Target, a co-chaperone HscB homolog from Gammaproteobacteria: MSTPDFKQNYFQLFNLPVQFALDQAQLGVRYRQLQGELHPDRYANASDHEQRVAVQYSALVNAAYATLRKPLARALYLLELTGMGQEEVSSQPIDGGFLIEQMELREKLESMGALVDPDPVLDHLVTEISGDIKMHQDEFAAAYAADSLPSAAAACVKIQYLEKLLREAEQIESDLMDKM

Starting minibinder: MVFLFLDLVSKLAEKFIEENKKNGGVGKPERISTAYELEPILFELYLDSDDKEEKRAIKERVKEVYAVLKFILKN

Predicted complex (target, then binder):
């Protein structure tokens, strides 16, 4: 059974259930198996048609892996499968309490330059942001499983804000280490 | 241009807060919808601002809109 089915969704391609939770190690094993079967060396004597199909399928496997391995990309893909595109996701109302917390986190991050010893404060902040991301990933998983798609989409927006903030915090952390 | 837009949004938020004080529960669904529209707009203006005093003012406006929203939802 080596005939590709280009109508499969990314989860089906890897023989995984369509849900947010997945085993990263299992995904990696499935990915490596498929890419091994599709390696150009295995098609050296195949027809031109078979070689083109193998290349197309390999590109699909790569795109699917890149999407499913990243929690936010996986979540957005799941919403896409329900018919909810990025524009509808981005339009979801976000609780004002979350936005206030975002502003307070950003103020703490911006205050790092004024501290005598910023390292322990920054470490705590990175841990707090990472915990918030996990919390909203769990929120997505629960809402998606309950078919509460607007709530699932709102969780994605919150994760997007937090991932941006985490990248900024990690950049500051890296900059401080380079000055040692 | 950005300053004019911020001033307009801040005045809309201020008007929203004042109208809630006058109207009590009247027009609740419309006022709830207005709060949900104002909060993300103010937040984006906060992110775009480079001025600490401006950021502080926007943050206070978001807090005020949110407090009004919580009051509306409670009553």
């Amino acid at each position: 059974m080596s005939t590709p089915d280009f109508k499969q969704n990314y989860f089906q391609l890897f023989n995984l259930p369509v849900q947010f939770a997945l085993d990263q190690a299992q995904l990696g094993v499935r990915y490596r198996q498929l890419q091994g079967e599709l390696h150009p060396d295995r098609y050296a004597n195949a027809s031109d048609h078979e070689q083109r199909v193998a290349v197309q399928y390999s590109a699909l496997v790569n795109a699917a892996y890149a999407t499913l391995r990243k929690p936010l990309a996986r979540a957005l893909y799941l919403l896409e499968l329900t018919g909810m595109g990025q524009e509808e996701v981005s339009s979801q109302p976000i609780d004002g309490g979350f936005l206030i917390e975002q502003m307070e986190l950003r103020e703490k991050l911006e205050s790092m330059g004024a501290l005598v010893d910023p390292d322990p404060v920054l470490d705590h902040l990175v841990t707090e942001i990472s915990g918030d991301i996990k919390m909203h990933q769990d929120e997505f998983a629960a809402a998606y499983a309950a078919d509460s798609l607007p709530s699932a989409a709102a969780a994605c927006v919150k994760i997007q804000y937090l991932e941006k903030l985490l990248r900024e915090a990690e950049q500051i952390e890296s900059d401080l280490m380079d000055k040692m | 241009m950005v300053f004019l837009f911020l001033d307009l949004v801040s005045k809309l938020a201020e008007k929203f807060i004042e109208e809630n004080k006058k109207n009590g529960g009247v027009g609740k669904p419309e006022r709830i919808s207005t709060a949900y529209e104002l909060e993300p707009i103010l937040f984006e203006l906060y992110l775009d601002s480079d001025d600490k005093e401006e950021k502080r003012a926007i943050k206070e406006r978001v807090k005020e809109v949110y407090a009004v929203l919580k009051f509306i939802l409670k009553n």

The site ran from a target loop (P93 to D95) along a helix bearing G96, G97, L99, I100, Q102, M103, E104, R106 and E107, with Y161 alongside. The binder faced it with its second and third helices. Positions up to 75 below belong to the binder, and higher numbers to the target.

All structures and binding effects here came from modeling, and none was checked by experiment. Each variant was built on the current lead, initially the starting design, and compared with it.

## Variant 1

F43M with K55R was predicted to diminish binding. In the binder's second helix, F43 had rested against the target's L99, Q102, M103 and Y161, and methionine lost Q102. R55, in the third helix, gained a salt bridge to E110, which lysine had only grazed. That bridge may have been too little to repay the loss of a broad aromatic ring.

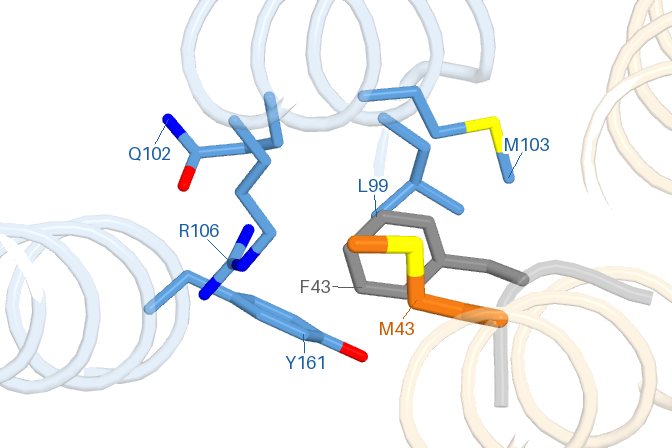
F43M beside target L99, Q102, M103, R106 and Y161, with the old side chain gray, the new one orange and target residues blue. In every panel, a dashed line is a polar contact in that particular model; the text follows the consensus of the predictions, so the two can differ.

## Variant 2

F43Y, L47F and K59E together were expected to make a much weaker binder. The model could not place it reliably. L47 had leaned on the target's R106, while K59, in the third helix, had touched M103 and paired with E107. A glutamate there would plausibly repel E107, though the other mutations may have contributed.

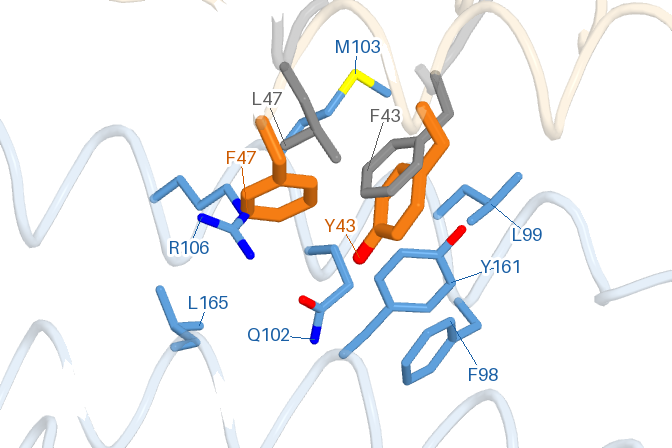
F43Y and L47F overlaid on the lead's pose, near target L99, Q102, M103, R106 and Y161.

## Variant 3

Combining E39K and K59M brought a large predicted loss, with no dependable binding orientation. E39, in the second helix, had only brushed the target's I94, G96 and L99. Methionine at 59 could preserve nonpolar contact but could not form lysine's salt bridge to E107, one possible cause.

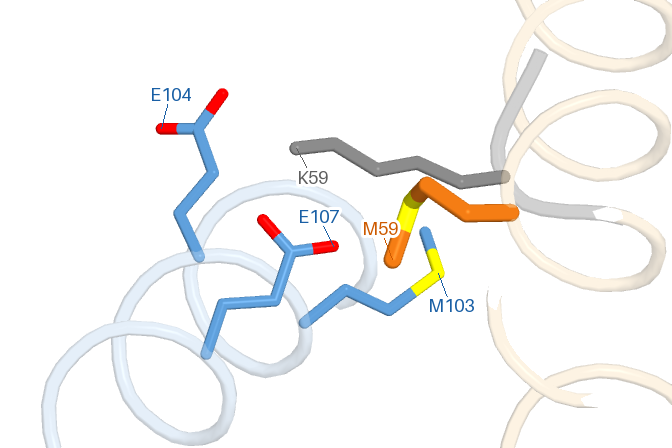
K59M overlaid on the lead's pose, near target M103, E104 and E107.

## Variant 4

E44M and Y46W, both in the second helix, were predicted to boost binding. Y46 had hydrogen-bonded to the target's E107 and the backbone of M103. Tryptophan gave up those bonds and lay across M103, R106 and E107, while M44 dropped glutamate's hydrogen bond to Y161 and made no lasting contact. Broader packing may have outweighed the lost bonds. Both mutations were carried forward.

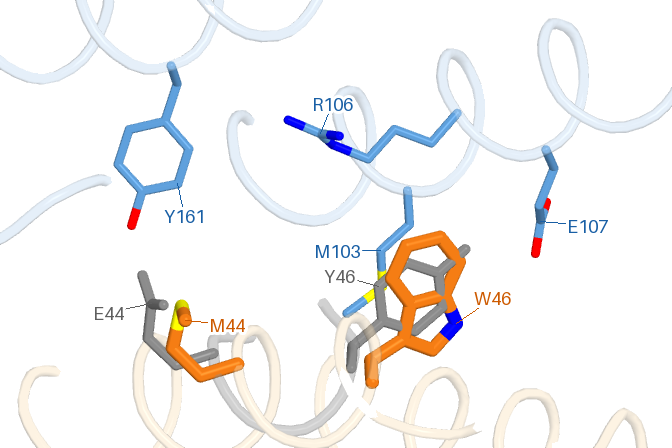
Y46W and E44M with target M103, R106, E107 and Y161.

## Variant 5

The variant carrying K22R and P40F was predicted to bind better and became the current lead. Position 22, in the first helix, stayed clear of the target. P40 had skimmed L99, whereas phenylalanine reached I94 in the target's loop. Elsewhere, K59 gained contact with E104 and Y66 lost a hydrogen bond to D95. Added nonpolar contact, or removing a proline from the second helix, could explain the gain.

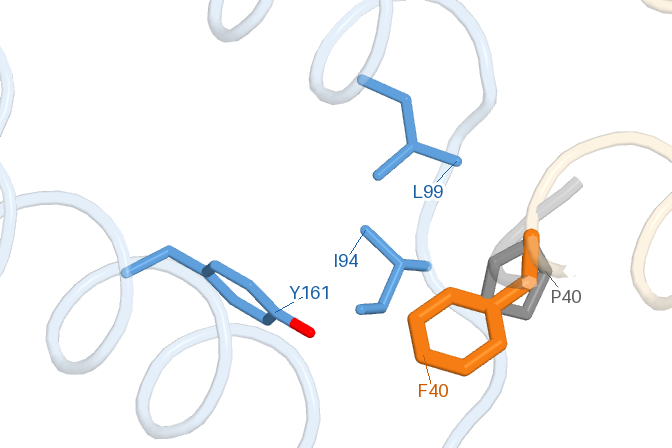
P40F with target I94, L99 and Y161.

## Variant 6

K59N with Y66H was expected to hurt badly. K59 had formed salt bridges to the target's E104 and E107, but the short, neutral asparagine touched only M103. Further along the third helix, H66 kept tyrosine's contacts with G96, G97 and I100, while the binder's Y36 came away from P93. Losing the acidic partners seemed the likeliest cause.

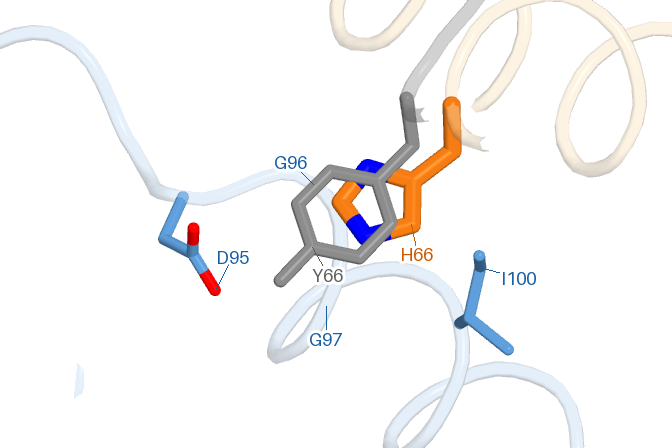
Y66H with target D95, G96, G97 and I100.

## Variant 7

W46R and K55R were predicted to diminish binding sharply, and the binder's placement became uncertain. W46 had covered the target's M103, R106 and E107, whereas K55 had scarcely reached E110. Arginine at 46 probably lacked the ring's packing surface and may have been repelled by R106.

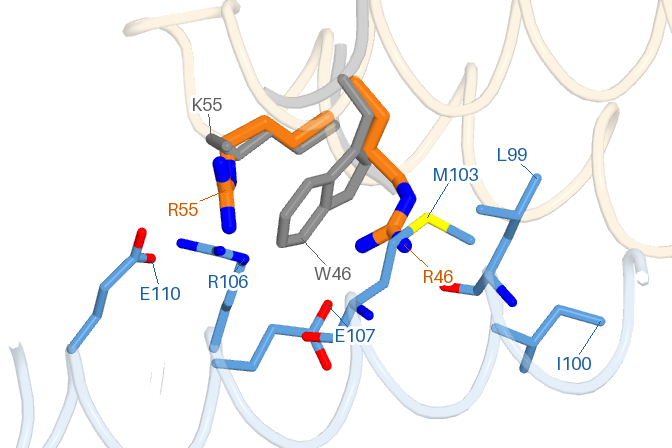
W46R and K55R overlaid on the lead's pose, near target M103, R106, E107 and E110.

## Variant 8

With E39D and F43K, the design was expected to be a far weaker binder. No trustworthy complex emerged. In the current lead, E39 hydrogen-bonded to the target's G96 backbone, which the shorter aspartate might not reach. Lysine at 43 would also bring a charge into the largely nonpolar patch around L99, M103 and Y161.

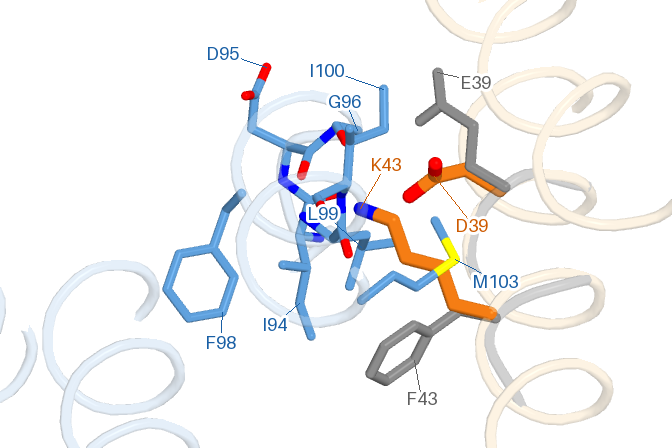
F43K and E39D overlaid on the lead's pose, near target I94, G96, L99 and M103.

## Variant 9

A large predicted loss followed K59H and K63Y. Histidine kept the contact with the target's M103 but engaged neither E104 nor E107. One helical turn away, Y63 rested on I100 just as lysine had. The contacts therefore pointed toward the missing salt bridges, although neither mutation was tested alone.

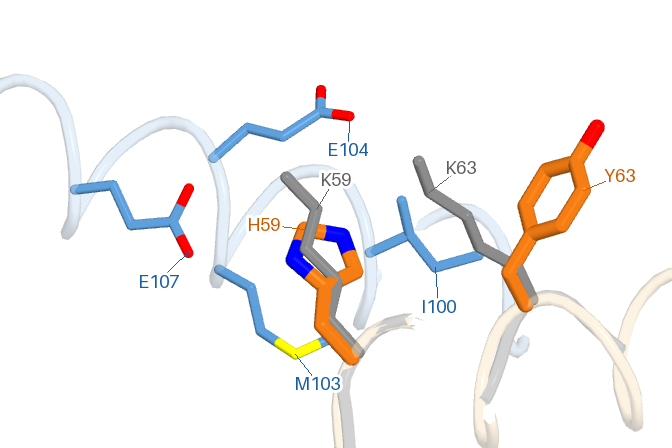
K59H and K63Y with target I100, M103, E104 and E107.

## Variant 10

F40L with K59Y left predicted binding about the same, and neither was kept. Leucine traded phenylalanine's packing on the target's I94 for glancing contacts with I94, L99 and Y161. Y59 lost the salt bridges but lay against M103 and E104 and hydrogen-bonded to E104. This suggested that a neutral side chain could serve at 59 if it still made a polar contact with the acidic patch.

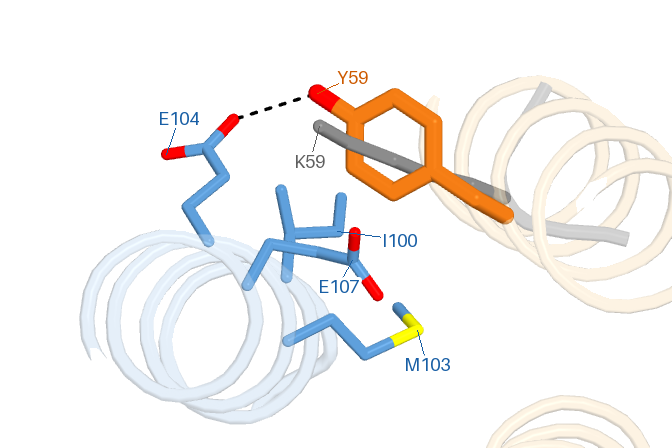
K59Y with target I100, M103, E104 and E107.

## Variant 11

The pair E39K and K59D was predicted to bind much worse, with no well-defined position on the target. Aspartate would set a negative charge against E104 and E107, where lysine had been complementary. K39 also removed the carboxylate that had accepted a hydrogen bond from the G96 backbone. Either change could have mattered.

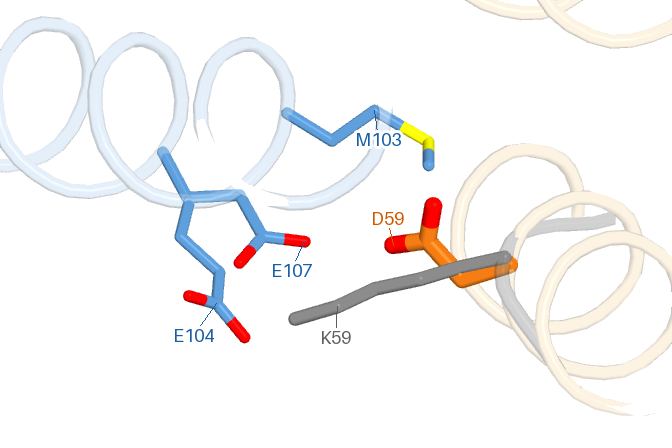
K59D overlaid on the lead's pose, near target M103, E104 and E107.

## Variant 12

V62L, Y66W and L69K, all in the third helix, gave a predicted gain. Leucine extended valine's packing on the target's I100 and M103 to G96. W66 still covered G96, G97 and I100 and added a hydrogen bond to D95. K69 formed a salt bridge with D95, where leucine had made no stable contact. Larger side chains plausibly suited the open surface over the glycines.

Elsewhere, Y36 reached D95, and E39 settled against G96, near the like charge of D95. F40 lost its packing on I94, and K59 its packing on E104, though that salt bridge remained. All three mutations entered the current lead.

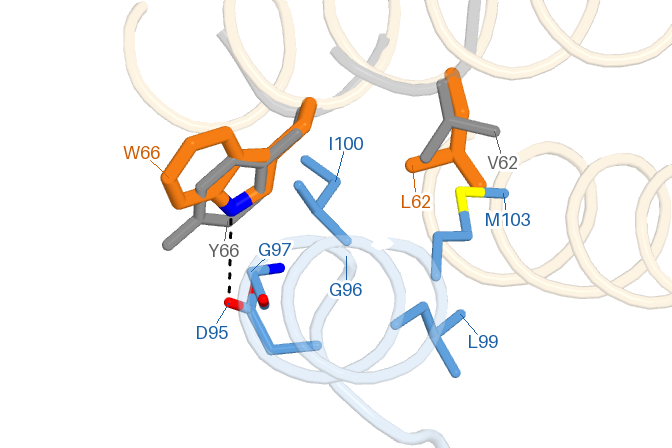
Y66W and V62L with target D95, G96, G97, I100 and M103.

## Variant 13

Y36F, E39G and F43Y were expected to hurt considerably. F36 held the target's P93 and I94 but lost D95, and G39 gave up the hydrogen bond and packing at G96. Y43 kept phenylalanine's contacts and added a hydrogen bond to R106. Although F40 regained I94, W66 lost I100 and its hydrogen bond to D95, merely resting against that residue, and K69's salt bridge broke. The damage appeared to center on the loop end of the site.

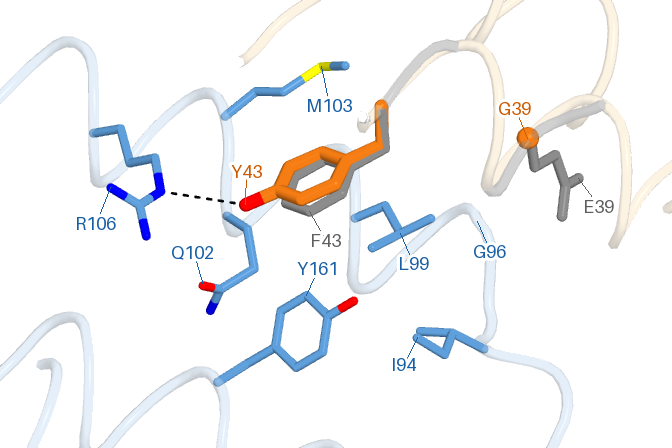
F43Y and E39G with target G96, L99, Q102, M103, R106 and Y161.

## Variant 14

Y36F paired with W66R was predicted to diminish binding greatly, leaving the docking unresolved. Both original residues had touched the target's D95, Y36 from the second helix and W66 from the third. Arginine might pair with that aspartate, but it was probably a poor substitute for a flat ring over G96, G97 and I100.

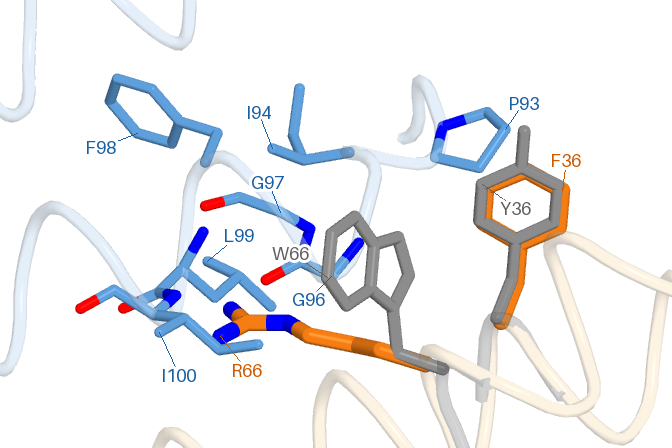
W66R and Y36F overlaid on the lead's pose, near target P93, I94, G96, G97 and I100.

## Variant 15

F40W, F43M and K59L produced a steep predicted loss and no convincing bound arrangement. F40 had been only lightly in touch with the target's L99 and Y161, so the effect of enlarging it was unclear. The other mutations removed the aromatic ring at 43 and any means for position 59 to bond with E104 or E107.

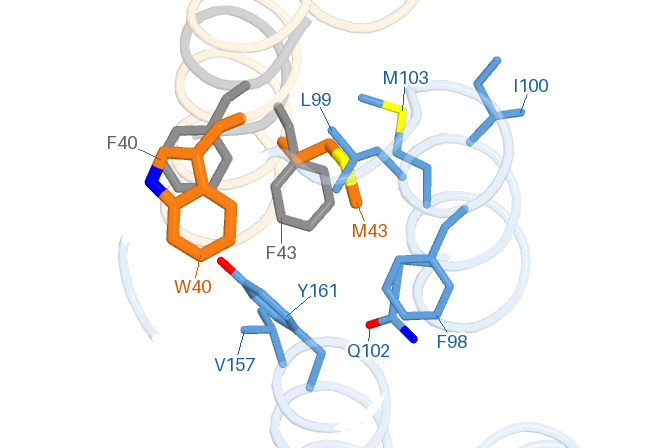
F43M and F40W overlaid on the lead's pose, near target L99, Q102, M103 and Y161.

## Variant 16

F43N with L62G was expected to yield a much weaker binder, whose position could not be established. F43 and L62 had met the target's M103 from neighboring helices, with L62 also covering G96 and I100. Asparagine and glycine would strip away much of this nonpolar surface, and glycine might loosen the third helix.

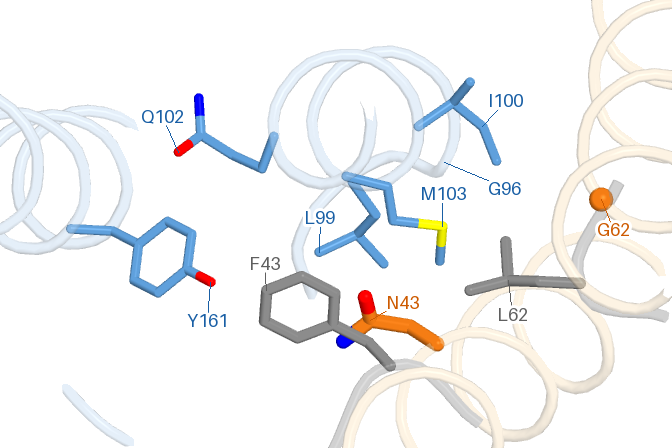
F43N and L62G with target G96, L99, I100, M103 and Y161.

## Variant 17

The combination of Y36V, F43M and K59P was predicted to bind far worse, again without a reliable orientation. Valine offered less reach toward the target's P93, I94 and D95, and methionine removed the ring beside L99 and Y161. Proline could not bridge to E104 or E107 and risked distorting the third helix.

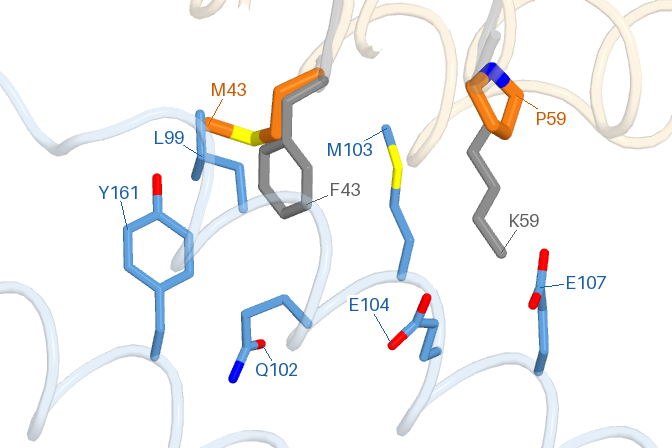
F43M and K59P overlaid on the lead's pose, near target L99, M103, E104, E107 and Y161.

## The final design

Variant 12 was the best overall, carrying K22R, P40F, E44M, Y46W, V62L, Y66W and L69K. It was predicted to bind far better than the starting design, with a confidently modeled interface.

Final sequence: MVFLFLDLVSKLAEKFIEENKRNGGVGKPERISTAYELEFILFMLWLDSDDKEEKRAIKERLKEVWAVKKFILKN

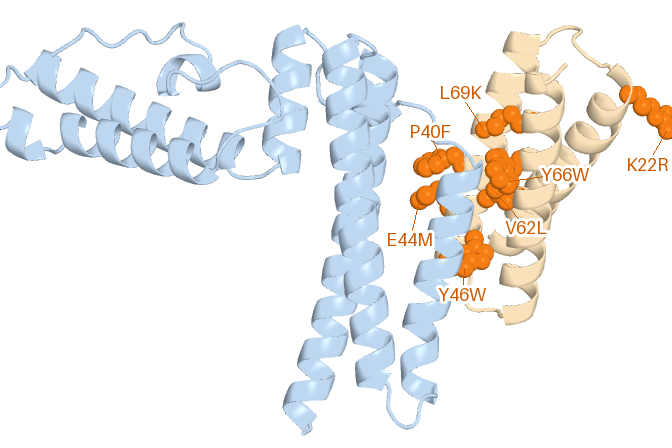
The final complex, with the target pale blue, the binder pale orange and side chains that differ from the start as orange spheres.

## What the target wants

The predictions favored broad nonpolar cover of the target helix. Phenylalanine at binder position 43 met L99, Q102, M103 and Y161, and tryptophan at 46 spanned M103, R106 and E107. Leucine at 62 and tryptophan at 66 covered the surface around the glycines and I100, while L47 and K63 added contact with R106 and I100, respectively.

They also favored polar partners for the acidic residues at either end. Lysine at 59 paired with E104 and E107, and tyrosine was the only replacement seen in a variant that held level. At the loop, W66 and K69 bonded to D95, Y36 lay along P93 to D95, and E39 bonded to the G96 backbone despite the nearby negative charge.

The modeled results argued against acidic, short or purely nonpolar residues at 59, positive charges replacing the rings at 43, 46 or 66, and glycine at 39 or 62. Every variant that replaced Y36, E39 or F43 was predicted to bind worse. Because mutations always came in groups, these preferences remained inferences about individual positions.